# Reading a minibinder interface on a HicB-like antitoxin

The target is a protein from Eubacteriaceae containing a HicB-like antitoxin domain, and the sequence used here may be just one domain of it. The site is an exposed stretch of beta sheet with its neighboring helices and a loop.

Target sequence: MLKIYPAVYHTEDGKIICHFPDLPEVPAFSGEDKESVAEKAKEVLGRYYVKKSQDRETIPDPSNARLMQAEGDDVIEYVYTDIDQYWDNTKAKEIWV

Starting minibinder, 63 residues: HEIEVYEEGGYRGYRVVVPKDATHDDLLEVIKEVERRAGTDNVLVRVAIEGDEYVIYVFEPLN

Modelled complex:
Amino acid sequence: MLKIYPAVYHTEDGKIICHFPDLPEVPAFSGEDKESVAEKAKEVLGRYYVKKSQDRETIPDPSNARLMQAEGDDVIEYVYTDIDQYWDNTKAKEIWV
Amino acid sequence: HEIEVYEEGGYRGYRVVVPKDATHDDLLEVIKEVERRAGTDNVLVRVAIEGDEYVIYVFEPLN
Repeated sequence: MLKIYPAVYHTEDGKIICHFPDLPEVPAFSGEDKESVAEKAKEVLGRYYVKKSQDRETIPDPSNARLMQAEGDDVIEYVYTDIDQYWDNTKAKEIWV
Repeated sequence: HEIEVYEEGGYRGYRVVVPKDATHDDLLEVIKEVERRAGTDNVLVRVAIEGDEYVIYVFEPLN
């Protein structure tokens, strides 16, 4: 099952910080470059979605990235993930709380 | 959609420009088309906003 959510990236102290504006429960996460953070974002989104689905909790709908306002050095990009690849790992580790 | 293909630094890149009125389902369909063209879903996908357009970047590792 394919999911797409907008993410916000900004630079702080030489690191890239990413968060999902639609998913306030997901802590912001960081990495050394955009590409490594984007790869992590794919996993974070997929594991969050599976966790919420298994708990039968409501998952916010994705916002339209074009309607979002970027401030300062913020960059808005969609994160694309296939959540099916995370079902087998839902008992191993939760990376977002 | 017209897929631009290039190679850089151990990756094969795919670039697709998508109109600003594209829905999330439209974007997903384009991404799937690129994965089919690449022959793999082992890729990194970024969907950027560049002016009045979405630009889908797909990066396929060559190793």

The target's strands present Leu2, Ile4 and the run from Val75 to Tyr80. Nearby lie the Pro62 to Asn64 loop, helical Ala65 and Arg66, and another helix bearing Lys34, Glu35, Ala38 and Lys42.

All structures and outcomes here are computational predictions, and none has been measured. Each step makes one mutation in the best design so far and is judged against that design.

## The binder's third strand and helix

Step 1 is I49Q, on the third strand, where Ile49 rests against the target's Ala65 and Ile76. The variant underperforms in silico by a wide margin. No reliable complex is predicted, plausibly because a polar amide is a poor partner for these nonpolar side chains.

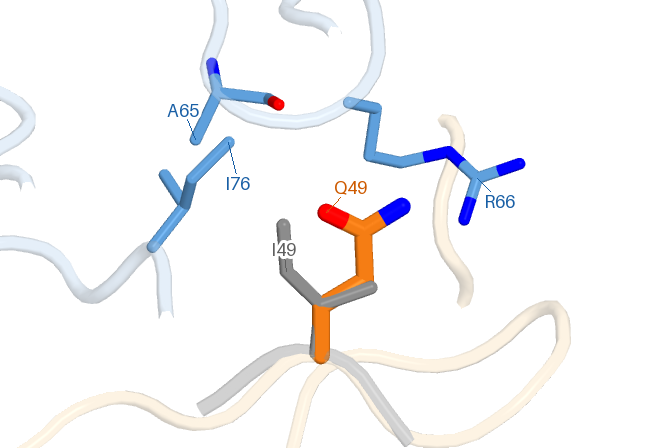
I49Q laid onto the earlier pose, with the old side chain in gray, the new one in orange, and target Ala65, Arg66 and Ile76 in blue. In every panel, a dashed line is a polar contact in that particular model; the text counts only contacts that most of the models share.

Step 2, L28M, changes a helix residue that lies against the target's Leu2, Ile4 and Tyr80. It performs about level with the start and is not kept. Methionine retains those partners and adds target Lys3, while binder Glu35 loses touch with Tyr80. The patch seems to accept another flexible hydrophobic residue.

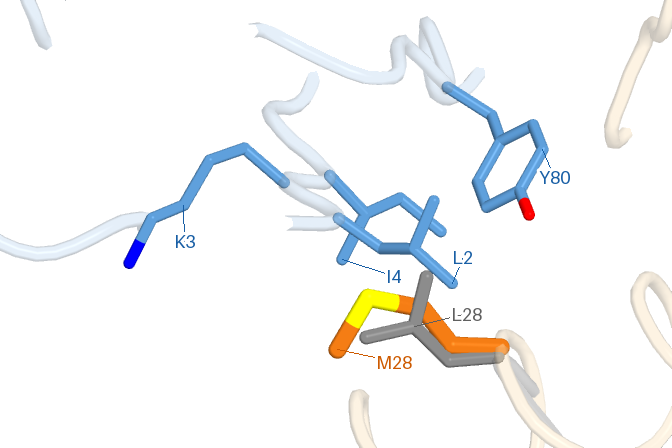
L28M with target Leu2, Lys3, Ile4 and Tyr80.

In step 3, R46A removes a third-strand arginine that forms a salt bridge with target Glu77 and sits near the like-charged Lys34. This heavily underperforms in silico, leaving the binder's placement uncertain. The salt bridge probably outweighs any repulsion from Lys34.

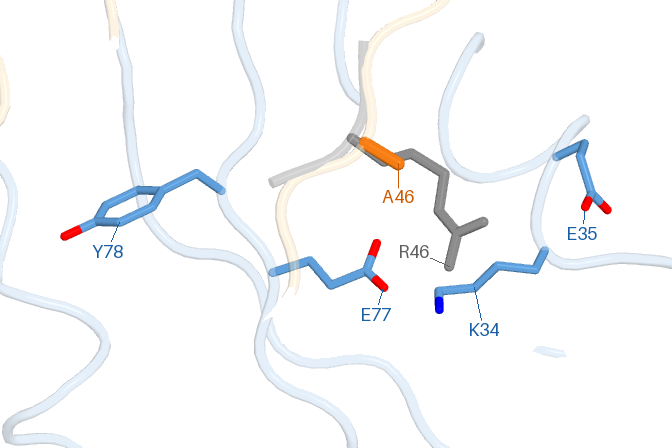
R46A laid onto the earlier pose, with target Lys34, Glu35, Glu77 and Tyr78.

Step 4 makes V45E next door, where valine touches target Tyr80. The mutant underperforms in silico and has no dependable docked structure. A likely cost is stripping water from a carboxylate to set it against an aromatic ring.

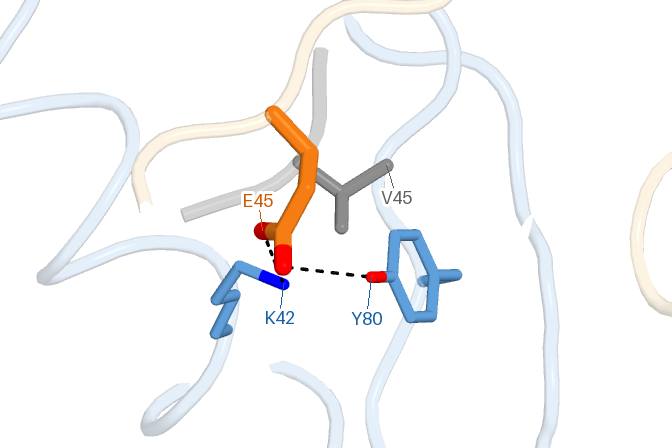
V45E with target Lys42 and Tyr80.

Step 5 is H24Y, in the helix. His24 nestles among the target's Ile4, Pro62 and Tyr78, hydrogen bonding to Tyr78 and the Ser63 backbone. Tyrosine underperforms badly in silico, and no clear binding mode emerges. Its longer ring probably cannot put polar atoms where histidine does.

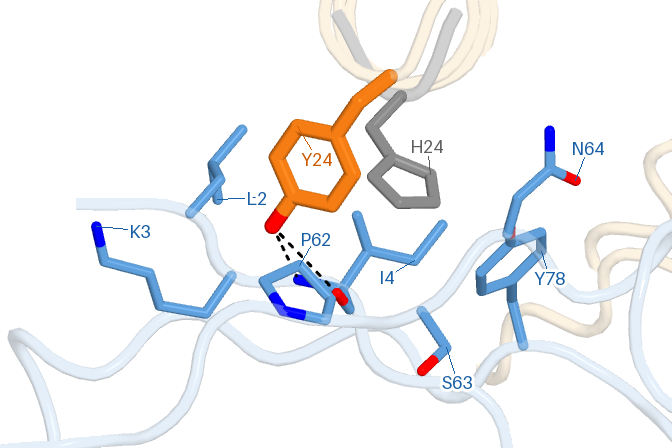
H24Y with target residues including Ile4, Pro62, Ser63 and Tyr78.

Step 6, H24L, replaces the same hydrogen-bonded histidine with an aliphatic residue. The result is a large underperformance in silico, again without a trustworthy complex. Leucine is similar in size but its side chain cannot hydrogen bond, which suggests that filling the space is not enough.

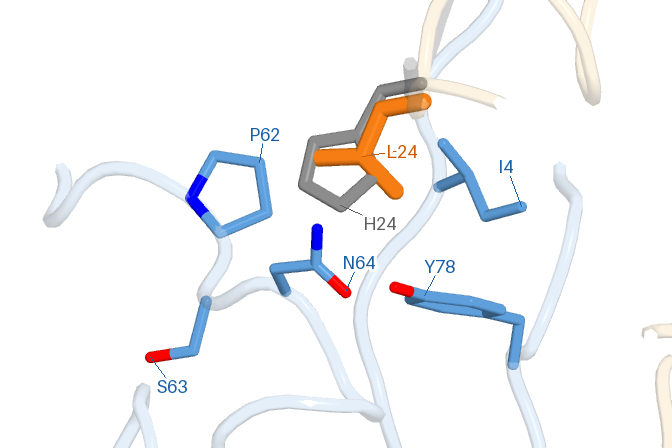
H24L with target Ile4, Pro62, Ser63, Asn64 and Tyr78.

## The binder's loops and fourth strand

Step 7, V43E, alters a loop residue whose backbone hydrogen bonds to target Lys42. It underperforms in silico, and the docking is unresolved. Glutamate has the same backbone groups and might even attract lysine, so the contacts do not explain this result.

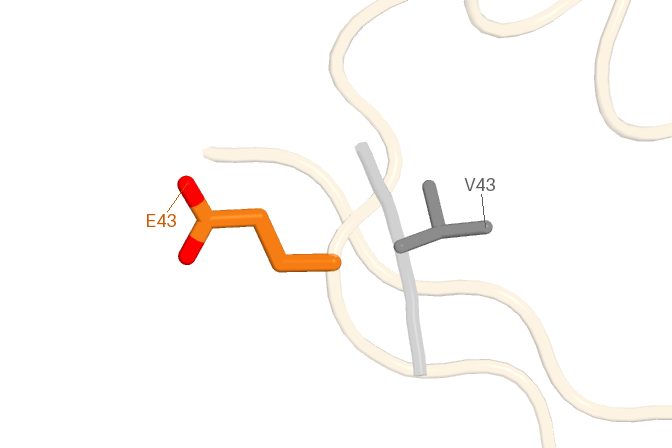
V43E, with no target residue near enough to draw.

Step 8 is Y54F, on the fourth strand, where Tyr54 hydrogen bonds to target Asn64 and leans on Tyr78. Phenylalanine underperforms in silico and yields no convincing pose. Only the hydroxyl is removed, so that group appears useful in this design.

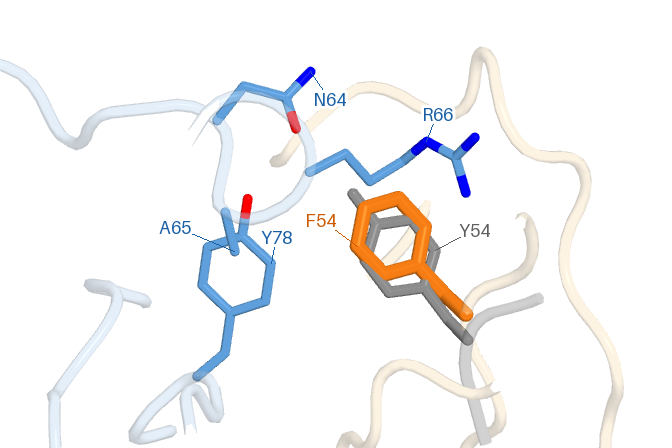
Y54F with target Asn64, Ala65, Arg66 and Tyr78.

Step 9 makes K20P in a loop, where Lys20 touches target Arg66 and hydrogen bonds to it through the backbone. The variant outperforms the start in silico and becomes the best design so far. Pro20 still touches Arg66, without the hydrogen bond. It may help by stiffening the loop or by removing a positive charge beside the arginine.

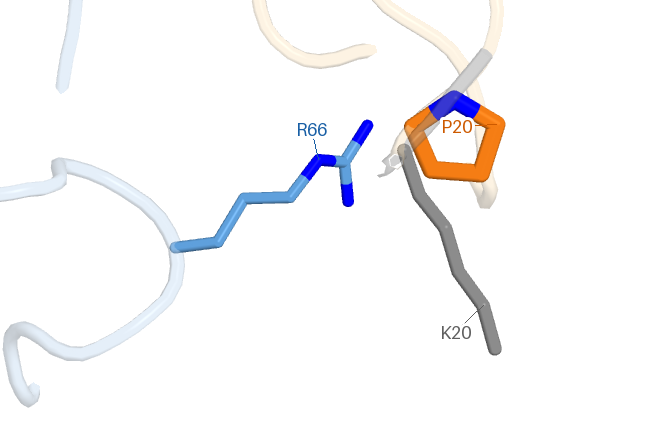
K20P with target Arg66.

With Pro20 carried forward, step 10 makes E60V at a fourth-strand position that has no persistent target contact. Performance in silico is essentially unchanged, and Glu60 stays. Valine finds no steady partner either, and binder Leu44 loses contact with target Glu35 at no apparent cost.

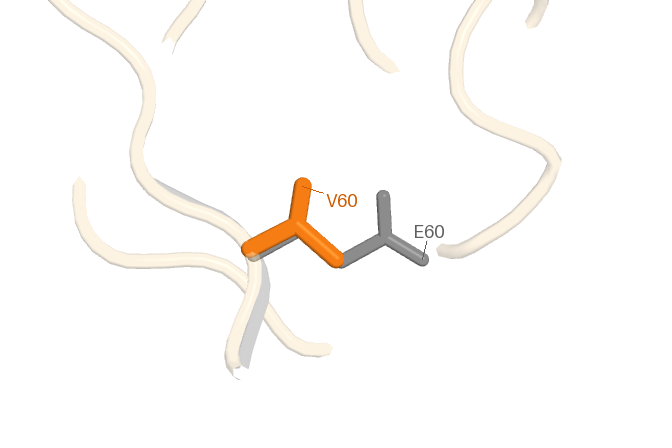
E60V, with no target residue within drawing range.

## Around the target's Glu77, Tyr80 and Arg66

Step 11, R46H, returns to the binder arginine paired with target Glu77. Histidine underperforms sharply in silico, and the complex cannot be modelled with confidence. Being shorter and mostly neutral, it is unlikely to sustain the salt bridge.

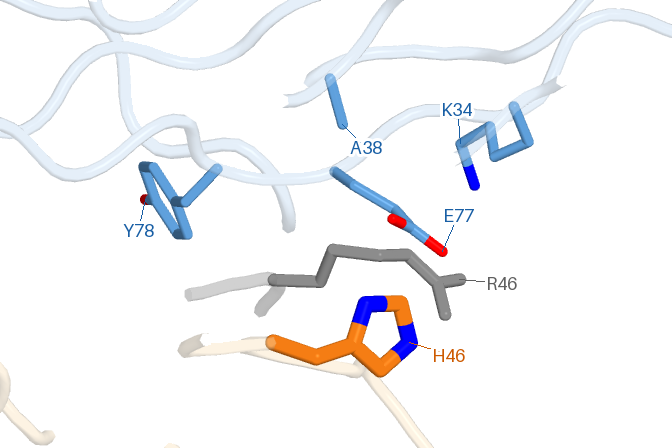
R46H with target Lys34, Ala38, Glu77 and Tyr78.

Step 12 is Y54E. In the current design, Tyr54 lies against the target's Arg66 and Tyr78, without the earlier Asn64 bond. The mutation greatly underperforms in silico. Glu54 makes no lasting contact and the binder shifts: its Tyr57 reaches target Tyr78, but its Leu27, Glu35 and Val43 lose contacts with target Ile4, Tyr80 and Lys42, respectively. Given phenylalanine's milder setback, the ring probably helps seat the binder.

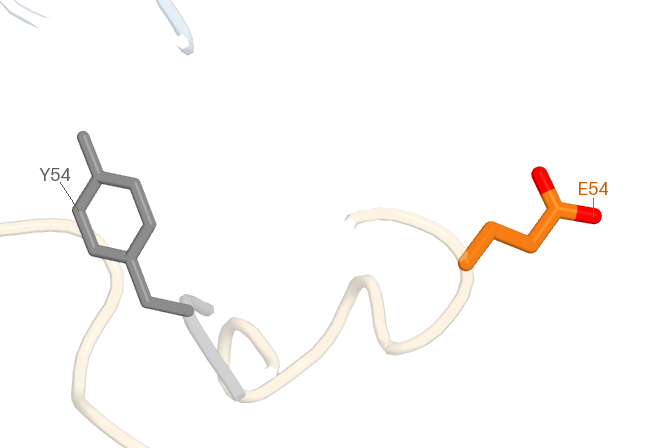
Y54E with the old binder laid onto the new pose and no target residue close enough to show.

In step 13, E35W replaces the binder's helix glutamate that touches and hydrogen bonds to target Tyr80. In silico it underperforms by a long way, with no settled pose. The lost hydrogen bond acceptor and the bulk of the indole could both contribute.

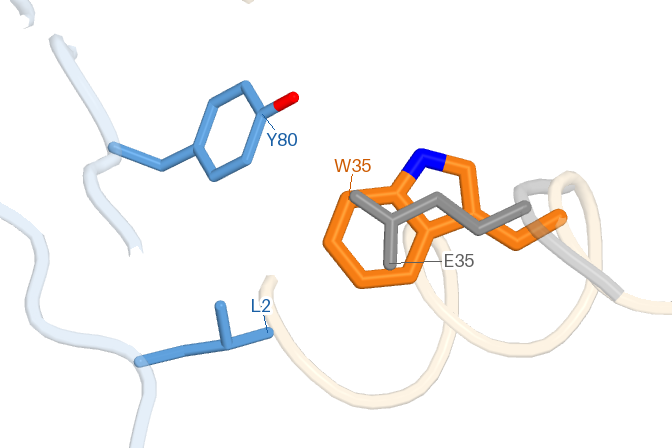
E35W with target Leu2 and Tyr80.

Step 14 makes E53Y on the fourth strand, where the Glu53 backbone hydrogen bonds to target Arg66. This one underperforms in silico. Tyr53 only grazes Arg66, although binder Leu28 and Tyr54 regain contacts with target Leu2 and Asn64. Losing the backbone bond, and a negative charge near the arginine, may outweigh those gains.

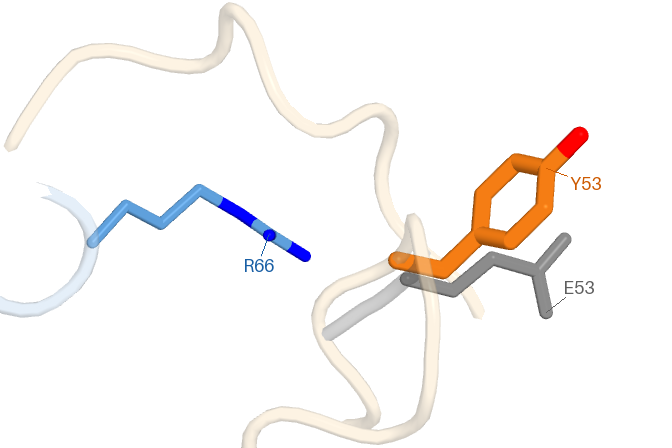
E53Y with target Arg66.

## Across the binder's sheet and helix

Step 15, G13I, changes a second-strand glycine with no regular target contact. It outperforms in silico and joins Pro20 in the best design so far. Ile13 has no steady target partner either, but binder Arg46 gains a salt bridge to target Glu35, which binder Phe59 now also touches. The effect looks indirect: isoleucine suits beta strands much better than glycine and may steady the sheet.

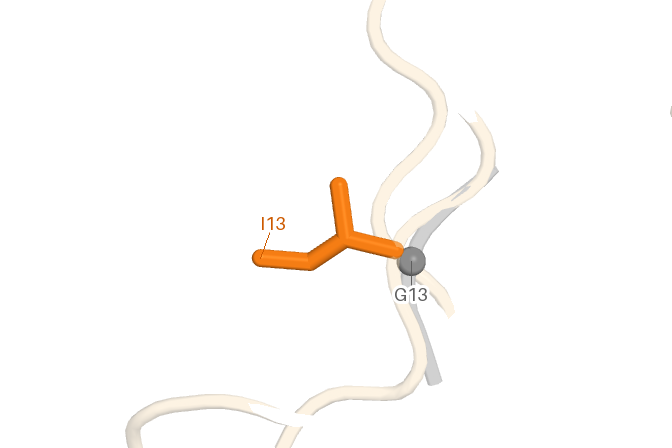
G13I, with no target residue near enough to appear.

Step 16 is H24F, at the histidine that bonds to the target's Ser63 backbone and Tyr78. It strongly underperforms in silico and gives no credible complex. Together with tyrosine and leucine, this suggests that neither aromaticity nor hydrophobicity replaces histidine's compact hydrogen bonding geometry.

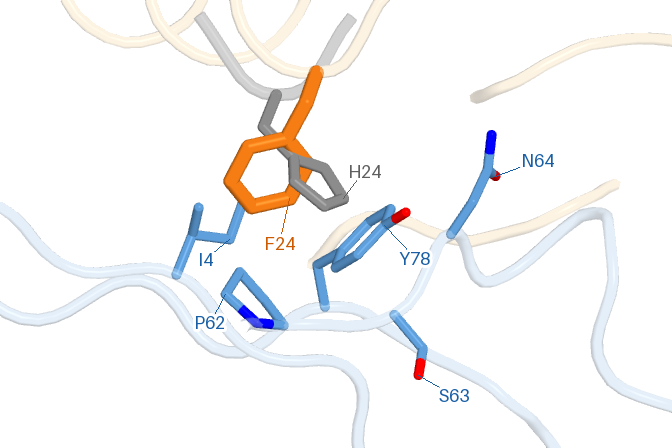
H24F with target Ile4, Pro62, Ser63, Asn64 and Tyr78.

Step 17, R46E, reverses the charge of an arginine that now pairs with the target's Glu35 and Glu77 and touches Ala38. The variant underperforms severely in silico, with its position undetermined. Repulsion from the glutamates presumably exceeds any attraction to target Lys34. Alanine, histidine and glutamate all point to a need for a long, positive side chain.

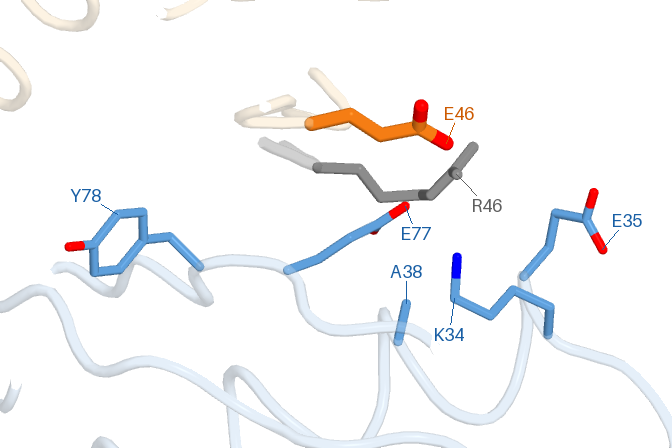
R46E with target Lys34, Glu35, Ala38, Glu77 and Tyr78.

Step 18 makes V47P on the third strand, where Val47 touches target Tyr78 and shares a backbone-to-backbone hydrogen bond with it. Proline outperforms in silico by a wide margin and is carried forward.

The binder shifts, and Pro47 sits against the target's Ala65, Ile76 and Tyr78. Binder Val45 takes over the backbone bond to Tyr78, and Val43 reaches target Tyr80. Meanwhile, binder Pro20, Leu27 and Val43 let go of target Arg66, Ile4 and Lys42, respectively. Proline lacks a backbone NH and often disrupts strand pairing, but here it seems to favor a different register that fits better.

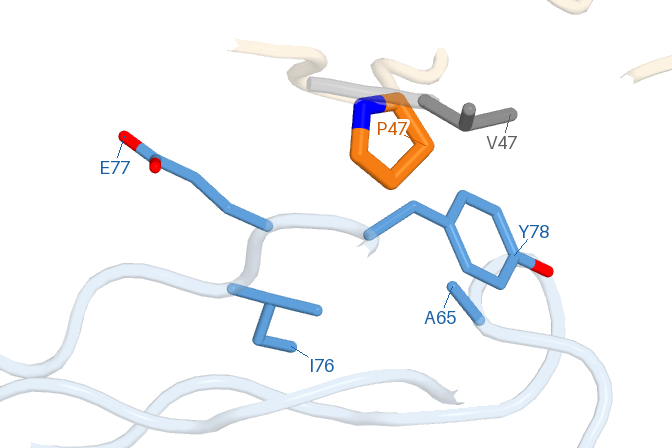
V47P with the old binder laid onto the new pose, beside target Ala65, Ile76, Glu77 and Tyr78.

Step 19 is L28I, at the helix leucine covering the target's Leu2, Ile4 and Tyr80. It underperforms steeply in silico and is dropped. Ile28 keeps Leu2 and Ile4, but both it and binder Val43 lose Tyr80. Since methionine is tolerated in the starting design, branching next to the backbone may be the problem, limiting reach and suiting the helix less well.

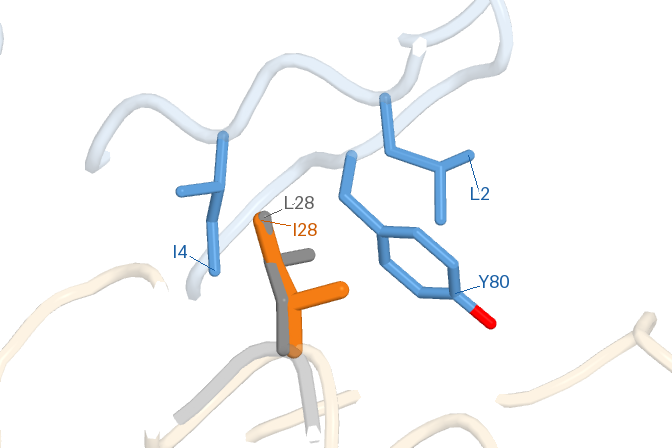
L28I with target Leu2, Ile4 and Tyr80.

## The whole interface

The best design overall combines G13I, K20P and V47P, and it far outperforms the start in silico, with a confidently predicted interface.

Final sequence: HEIEVYEEGGYRIYRVVVPPDATHDDLLEVIKEVERRAGTDNVLVRPAIEGDEYVIYVFEPLN

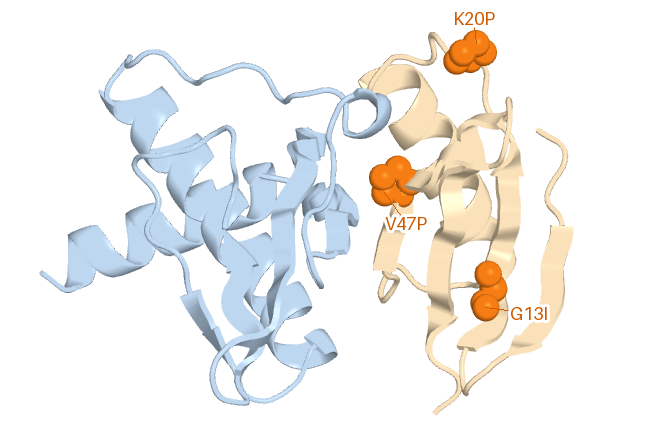
The final complex, with the target in pale blue, the binder in pale orange and side chains that differ from the start as orange spheres.

The predictions favor a binder that gathers around the target's Tyr78 and Tyr80. On the binder's helix, that means histidine at 24 for Tyr78 and the Ser63 backbone, a leucine-like residue at 28 spanning Leu2, Ile4 and Tyr80, and glutamate at 35 bonding to Tyr80. On its third strand, they favor Val45 pairing with target Tyr78, Arg46 reaching Glu77, and Pro47 against Ala65, Ile76 and Tyr78. Binder Ile49 and Tyr54 end up against target Arg66, while Ile13 and Pro20 may support the fold.

They disfavor polar or charged replacements at binder positions 43, 45 and 49, though these are tested only before the register shifts. They also disfavor replacing His24, removing the positive charge at 46, losing the hydroxyl or ring at 54, beta branching at 28, and large aromatics at 35 or 53.